# Designing a minibinder for a Leptospira protein

Our target was the formylglycine-generating sulfatase enzyme domain protein from Leptospira kirschneri.

Target sequence: MSSIPINAVKFISFLFLAGLFNFYNLSAKDTTITFDDQQSILNWFDAEAFCRNQGKRLPEYKEMESAKKSGITSQWKEKNDKDSIARPEYWVSNDVVKEASFFPIYFEYTDLQMMADKKSKKLVRCVKDSAMERRIASSKSIESWSSYL

Starting minibinder: MATADELFERLKAALEAGDEEEARRVQQEMLDQGAVLSKDQIKELVQNFADTKEMQEFLKELYRIRQAQ

Predicted starting complex, target first:
Amino acid sequence: MSSIPINAVKFISFLFLAGLFNFYNLSAKDTTITFDDQQSILNWFDAEAFCRNQGKRLPEYKEMESAKKSGITSQWKEKNDKDSIARPEYWVSNDVVKEASFFPIYFEYTDLQMMADKKSKKLVRCVKDSAMERRIASSKSIESWSSYL
Amino acid sequence: MATADELFERLKAALEAGDEEEARRVQQEMLDQGAVLSKDQIKELVQNFADTKEMQEFLKELYRIRQAQ
Repeated sequence: MSSIPINAVKFISFLFLAGLFNFYNLSAKDTTITFDDQQSILNWFDAEAFCRNQGKRLPEYKEMESAKKSGITSQWKEKNDKDSIARPEYWVSNDVVKEASFFPIYFEYTDLQMMADKKSKKLVRCVKDSAMERRIASSKSIESWSSYL
Repeated sequence: MATADELFERLKAALEAGDEEEARRVQQEMLDQGAVLSKDQIKELVQNFADTKEMQEFLKELYRIRQAQ
């Protein structure tokens, strides 16, 4: 959605931070992550594999924090309400042995990094970054070219 | 007067037992005395018992009480 311009980010930076123009580099990286529109309910192992098999990945915890702060996760509320999901909790990539972190979008105090057993089922939305998008585009170009041979 | 730790254990036991009436009594007592739970105690409650919007709002309030320290 290029119509939500980085102007809003620049405006926020102007009001919020007394930073230099070089600060724009940090703001620009937030536009490189794209969340799936669809969501699944999977354990962590299946969630990780599900994303990887599409050339995607689970979001990192900090990416979910940023998405909540920017208001992206509020767009998911309507679907969660429609599907009667009382605990909208999303798997993230951060893990330790038998547990992984999850992001409870209903709990605004995100400095409490929550962990759950990897066998538990939670919501999944895969993400793509710009590197993944380039790899996917390149793969499709090869397929298109080979179909002419 | 029950300590915050005692209230936490009572609340957890009531929730595990499905004793909604006792759970509500303990929740109200926690709010009335401004019981300050640890981060680990609040994390445990969110991870295991945040099944309803009512419980989610209560747990957010416990965290606000803690942050006021």

Every structure and outcome here came from a prediction model rather than a measurement, so real binding may differ.

## Trial 1: K39A and K43S

We began with K39A and K43S, which made the design less likely to bind, by the model. The binder's Lys39 had formed a salt bridge with the target's Asp111 and rested against Leu112, while its Lys43 lay across the target's Leu112 and Met114. The variant could not be placed reliably. Lysine offers a long hydrocarbon stem as well as a charge, and alanine and serine probably lacked the reach to replace it.

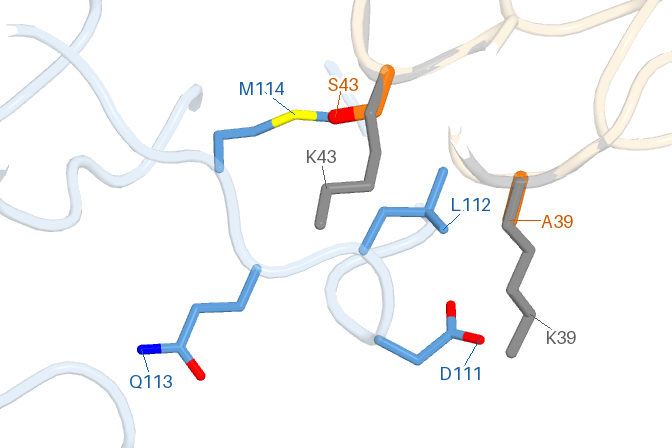
K39A and K43S on the baseline pose near target Asp111, Leu112 and Met114, with old side chains gray, new ones orange and target residues blue. Dashes in these pictures mark polar contacts in a single prediction; the description keeps to bonds found in a majority of the models.

## Trial 2: I42T and K60L

With I42T and K60L, the predicted chance of binding fell. The binder's Ile42 had only grazed the target's Phe107 and Leu112, and its Lys60 had leaned on Phe107. Leucine beside an aromatic ring sounds reasonable, but no dependable pose emerged, so we could not tell which mutation was responsible.

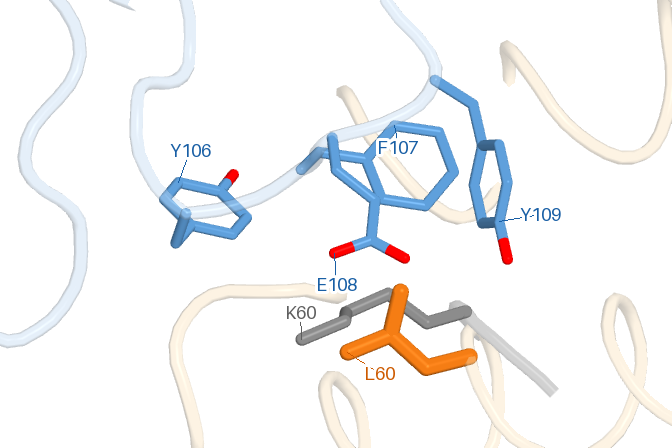
K60L overlaid on the baseline pose, beside target residues Tyr106 to Tyr109.

## Trial 3: K60N and R64K

Next came K60N and R64K, and the model judged this design far more likely to bind. Where the binder's Lys60 had simply touched the target's Phe107, Asn60 kept that contact, met Glu108, and hydrogen-bonded to the backbone of Tyr106 and Glu108. The binder's Lys64 settled against the target's Tyr109, which arginine had only brushed. Elsewhere, the binder's Ala50 lost a backbone hydrogen bond to the target's Arg87.

A short amide suits exposed loop backbone, which may explain the gain, although the mutations were not separated. Both went into the new baseline.

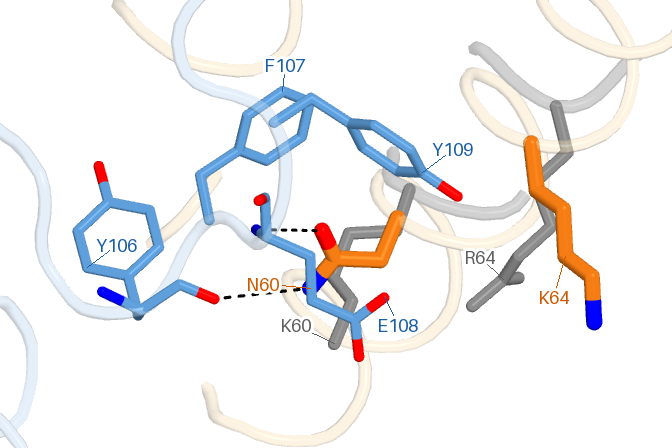
K60N and R64K beside target Tyr106, Phe107, Glu108 and Tyr109.

## Trial 4: Q56Y and L59R

Q56Y together with L59R left the design much less likely to bind in the prediction. The binder's Gln56 had hydrogen-bonded to the backbone of the target's Ala86 and lain against Tyr106, while its Leu59 sat at the edge of the target's Phe107. The model found no convincing placement. Losing the amide, or bringing a charge near that ring, could each have contributed.

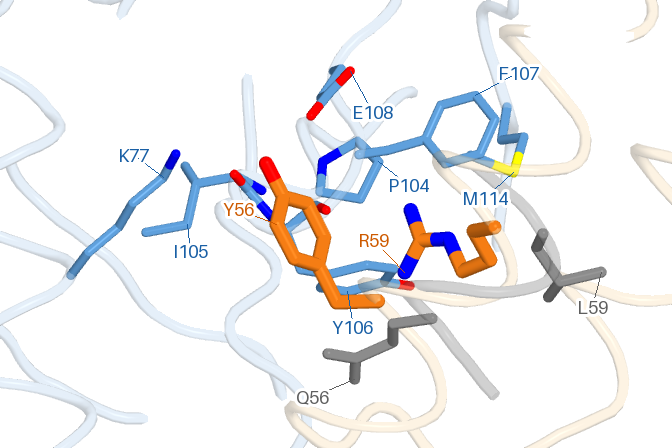
Q56Y and L59R superimposed on the baseline pose, near target Lys77, Tyr106 and Phe107.

## Trial 5: A50D and K64R

The modelled likelihood of binding dropped sharply with A50D and K64R. The binder's Ala50, in the loop between its third and fourth helices, had nestled against the target's Tyr106, and its Lys64 against Tyr109. The new pose was uncertain. Aspartate may have been unwelcome beside a ring, but returning to arginine also undid part of trial 3.

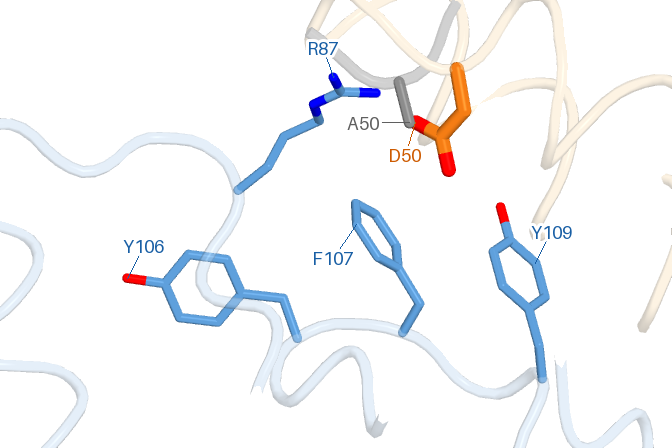
A50D with target Arg87, Tyr106, Phe107 and Tyr109.

## Trial 6: K39E and Y63Q

K39E and Y63Q made binding far less likely, according to the model. The binder's Tyr63 had spanned the target's Phe107, Tyr109, Asp111 and Leu112, with a hydrogen bond to Asp111, and its Lys39 had paired with that same aspartate. No trustworthy complex was predicted. Plausibly, glutamate turned attraction into repulsion, while glutamine gave up the ring's broad surface.

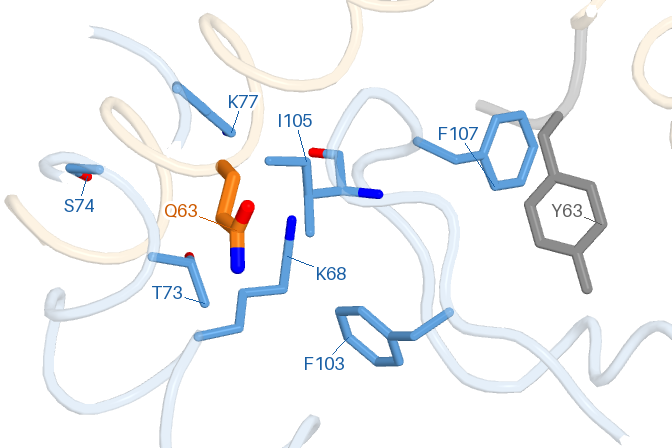
Y63Q laid onto the baseline pose, with target residues including Lys77, Phe103, Ile105 and Phe107.

## Trial 7: K12R and Q47N

Then came K12R and Q47N, a pair the model rated more likely to bind. Binder position 12, on the first helix, had no steady contact with the target before or after. At binder position 47, asparagine kept glutamine's hydrogen bond to the backbone of the target's Met115, but gave up contacts with Arg87 and Met114.

Around it, the interface adjusted. The binder's Lys43 gained a hydrogen bond to the target's Leu112 backbone, its Leu59 closed on Phe107, and its Lys64 reached Glu108. Meanwhile, the binder's Val46, Ala50 and Asn60 lost interactions with the target's Tyr106. The shorter amide may have let the helices seat better, though it was never tested alone. Both mutations joined the baseline.

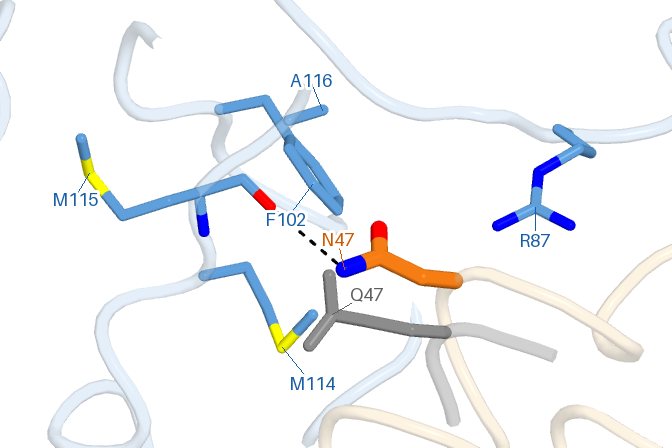
Q47N among target Arg87, Phe102, Met114 and Met115.

## Trial 8: A50V and Y63V

For A50V with Y63V, the prediction was a design far less likely to bind. The binder's Ala50 by now only skimmed the target's Ala86, Arg87 and Tyr106, whereas its Tyr63 still covered the loop from Phe107 to Leu112. The variant had no well-defined pose. Valine probably could not fill the ring's space, and it has no hydroxyl to offer the target's Asp111.

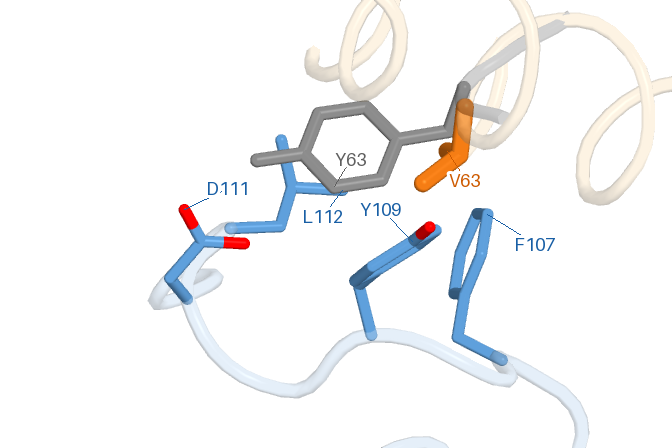
Y63V set on the baseline pose, facing target Phe107, Tyr109, Asp111 and Leu112.

## Trial 9: D51L and Q56Y

Combining D51L and Q56Y greatly lowered the computed likelihood of binding, and the binder shifted. Its Leu51 met the target's Phe107 and Met114, replacing aspartate's salt bridge to Arg87. Its Tyr56 lay against the target's Arg87 and Phe107 and hydrogen-bonded to the Phe107 backbone, replacing glutamine's link to Ala86. The binder's Lys43 and Val46 also lost their hydrogen bonds to the target. Apparently, the new nonpolar contacts did not repay the polar ones lost.

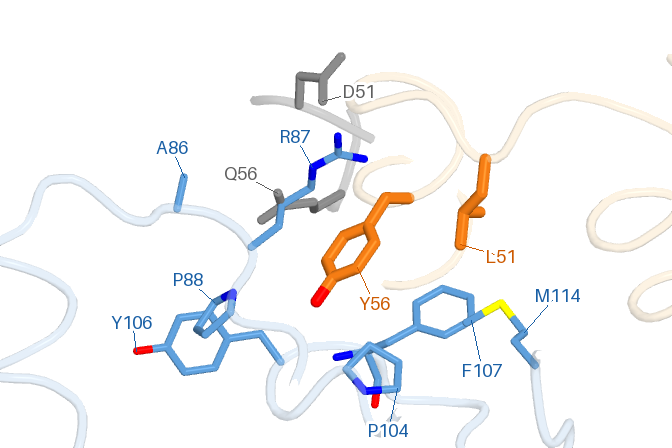
D51L and Q56Y near target Ala86, Arg87, Phe107 and Met114.

## Trial 10: L59A and Y63R

By the model, L59A and Y63R made the design much less likely to bind. The binder's Leu59 and Tyr63, a helical turn apart, had both pressed against the target's Phe107. You might expect arginine to pair with the target's Asp111, but no reliable arrangement appeared. Shrinking the leucine and removing the ring probably left Phe107 poorly covered.

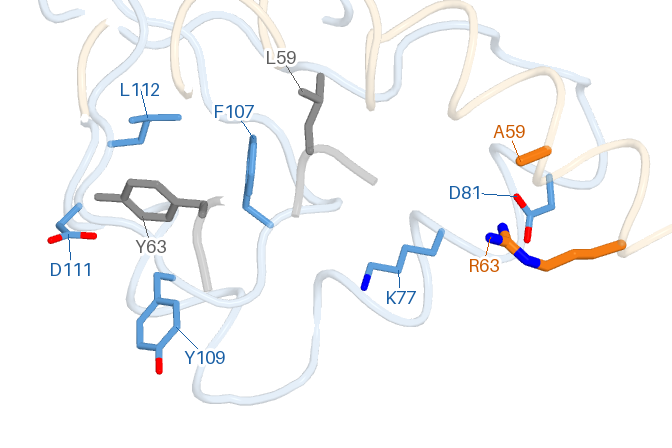
L59A and Y63R overlaid on the baseline pose, with target Phe107, Tyr109, Asp111 and Leu112.

## Trial 11: Q56M and Q67S

After Q56M and Q67S, binding looked far less likely to the model. These binder glutamines had held opposite ends of the fourth helix: Gln56 at the target's Ala86 and Tyr106, and Gln67 against Tyr109 with a hydrogen bond to Asp111. The variant's position was unresolved. Methionine lacks the amide and serine is much shorter, so both attachments may have weakened.

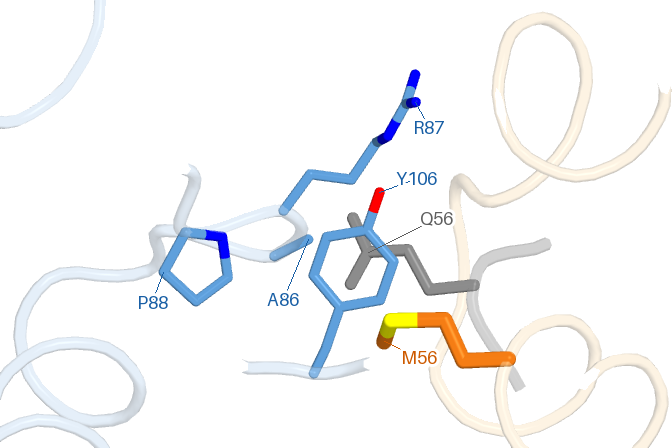
Q56M beside target Ala86, Arg87, Pro88 and Tyr106.

## Trial 12: N47I and K64W

N47I and K64W brought a steep fall in the predicted chance of binding. The binder's Asn47 had hydrogen-bonded to the target's Met115 backbone, and its Lys64 had lain along Glu108 and Tyr109, forming a salt bridge with the glutamate. The model could not settle on a pose. Neither isoleucine nor tryptophan could reproduce the polar interaction it replaced, which was a plausible cause.

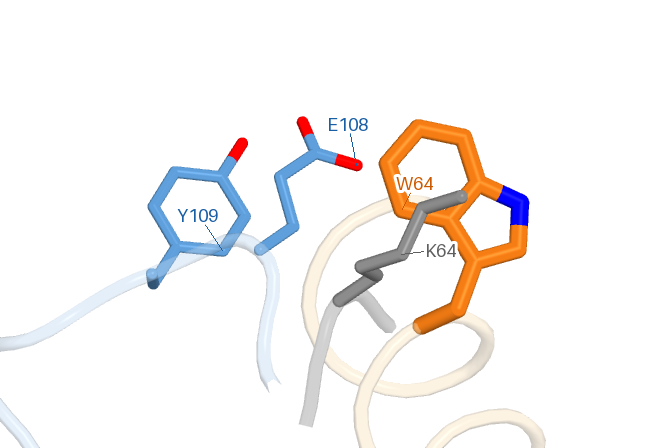
K64W superimposed on the baseline pose, next to target Glu108 and Tyr109.

## Trial 13: I42N and K64M

The design carrying I42N and K64M was predicted to be much less likely to bind, and its placement was unreliable. Methionine resembles lysine in shape but cannot form the binder's salt bridge to the target's Glu108. Asparagine, meanwhile, put a polar group where the binder's Ile42 had bordered the target's Phe107 and Leu112. Either could have mattered.

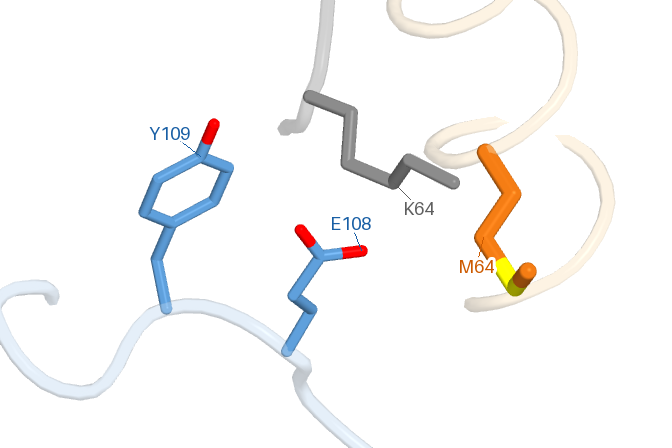
K64M laid onto the baseline pose, with target Glu108 and Tyr109.

## Trial 14: D51A and K64Q

With D51A and K64Q, the model again found binding far less likely. The binder's Ala51 only brushed the target's Ala86 and Arg87, where aspartate had made a salt bridge to Arg87. Its Gln64 stayed against the target's Tyr109 but lost lysine's pairing with Glu108. The binder's Asn47 also let go of the target's Met115 backbone. Together, these losses suggested that complementary charges helped hold the interface.

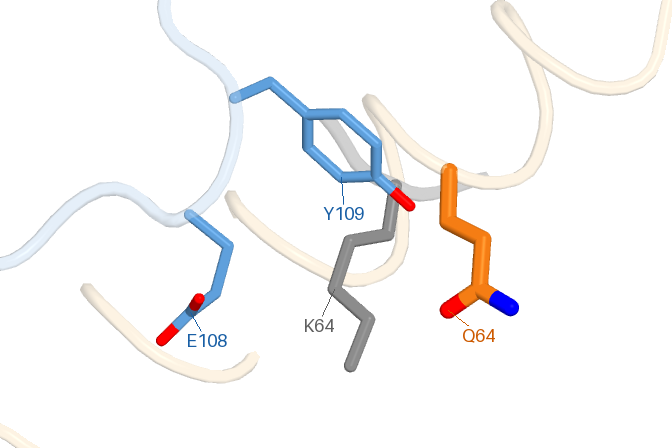
K64Q beside target Glu108 and Tyr109.

## Trial 15: L59Y and Y63M

L59Y paired with Y63M cut the modelled likelihood of binding heavily. Both binder positions had contacted the target's Phe107, and Tyr63 had also hydrogen-bonded to Asp111. No credible pose was found. A tyrosine one turn earlier seemed unable to stand in for the original, or may itself have crowded the interface.

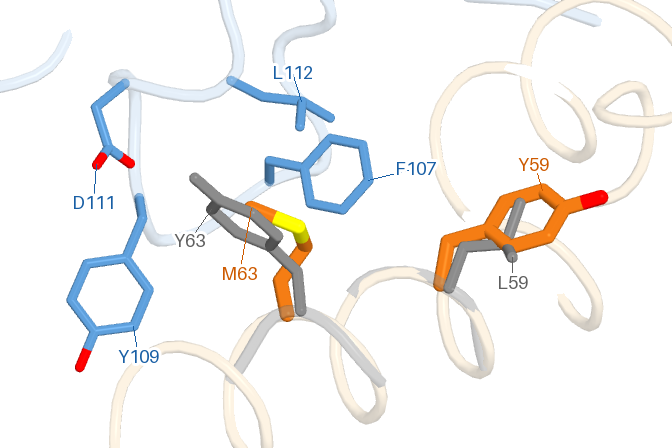
L59Y and Y63M set on the baseline pose, facing target Phe107, Tyr109, Asp111 and Leu112.

## Trial 16: I42E and N47T

I42E and N47T gave a design far less likely to bind, by the model, in a shifted pose. The binder's Glu42 touched and hydrogen-bonded to the target's Tyr109, whereas isoleucine had sat near Phe107 and Leu112. Its Thr47 met the target's Leu112 in place of asparagine's bond to Met115. The binder's Lys39 lost contact with the target's Leu112, and its Lys43 lost Met114 and the Leu112 backbone bond. The new contacts seemed a poor exchange for the third helix's original seating.

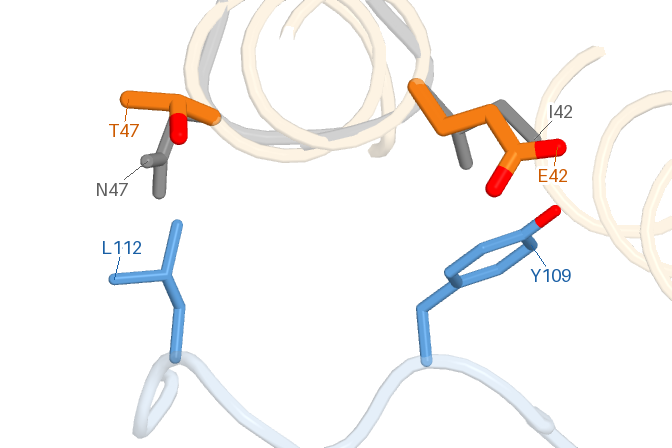
I42E and N47T near target Tyr109 and Leu112, with the earlier binder laid onto the new pose.

## Trial 17: K39R and Q56Y

K39R and Q56Y were computed to make binding much less likely. The binder's Lys39 had by then been touching only the target's Leu112, and Arg39 added a salt bridge and a backbone hydrogen bond to Asp111. The binder's Tyr56 traded the target's Ala86 backbone for a hydrogen bond to Glu89, and lay against Pro104, Tyr106 and Phe107.

Locally that looked attractive. However, the binder's Asp51 lost its salt bridge to the target's Arg87, its Lys43 lost the Leu112 backbone bond, and its Lys64 lost close contact with Glu108. The bulkier side chains may have disturbed the wider fit.

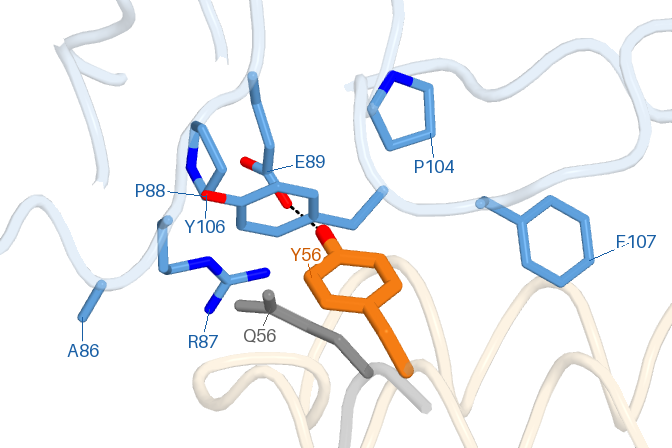
Q56Y among target Ala86, Arg87, Glu89, Pro104, Tyr106 and Phe107.

## The resulting design

The best design was the baseline from trial 7, carrying K12R, Q47N, K60N and R64K. It had a confidently predicted interface and was, by the model, far more likely to bind than the start.

Final sequence: MATADELFERLRAALEAGDEEEARRVQQEMLDQGAVLSKDQIKELVNNFADTKEMQEFLNELYKIRQAQ

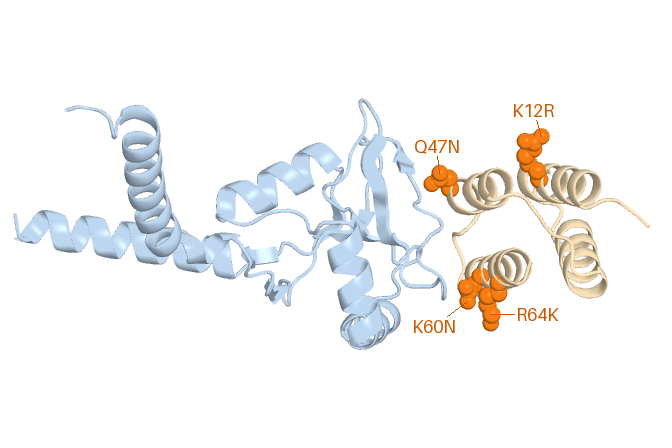
The whole final complex, with the target pale blue, the binder pale orange and the mutated side chains as orange spheres.

## What this target wanted

Because mutations came in pairs, our lessons about single positions remained inferences. The predictions favored nonpolar cover for the target's Phe107, Tyr109, Leu112 and Met114, supplied by the binder's Val46, Leu59, Tyr63 and lysine stems at 39 and 43. Tyr63 combined a broad ring with a hydrogen bond to the target's Asp111, and every variant replacing it fared far worse.

Around that patch, the model favored amides: the binder's Asn47, Gln56 and Asn60 for the target's backbone at Met115, Ala86 and Glu108, respectively, and Gln67 for Asp111. It also favored matched charges, with the binder's Asp51, Lys53 and Lys64 opposite the target's Arg87, Asp81 and Glu108, although Lys53 was never varied.

The predictions argued against trading those amides and charges for hydrophobic groups, putting polar residues at binder position 42, enlarging its Ala50, or placing tyrosine at 56. Above all, they favored keeping the whole interface seated over gaining contacts at any one spot.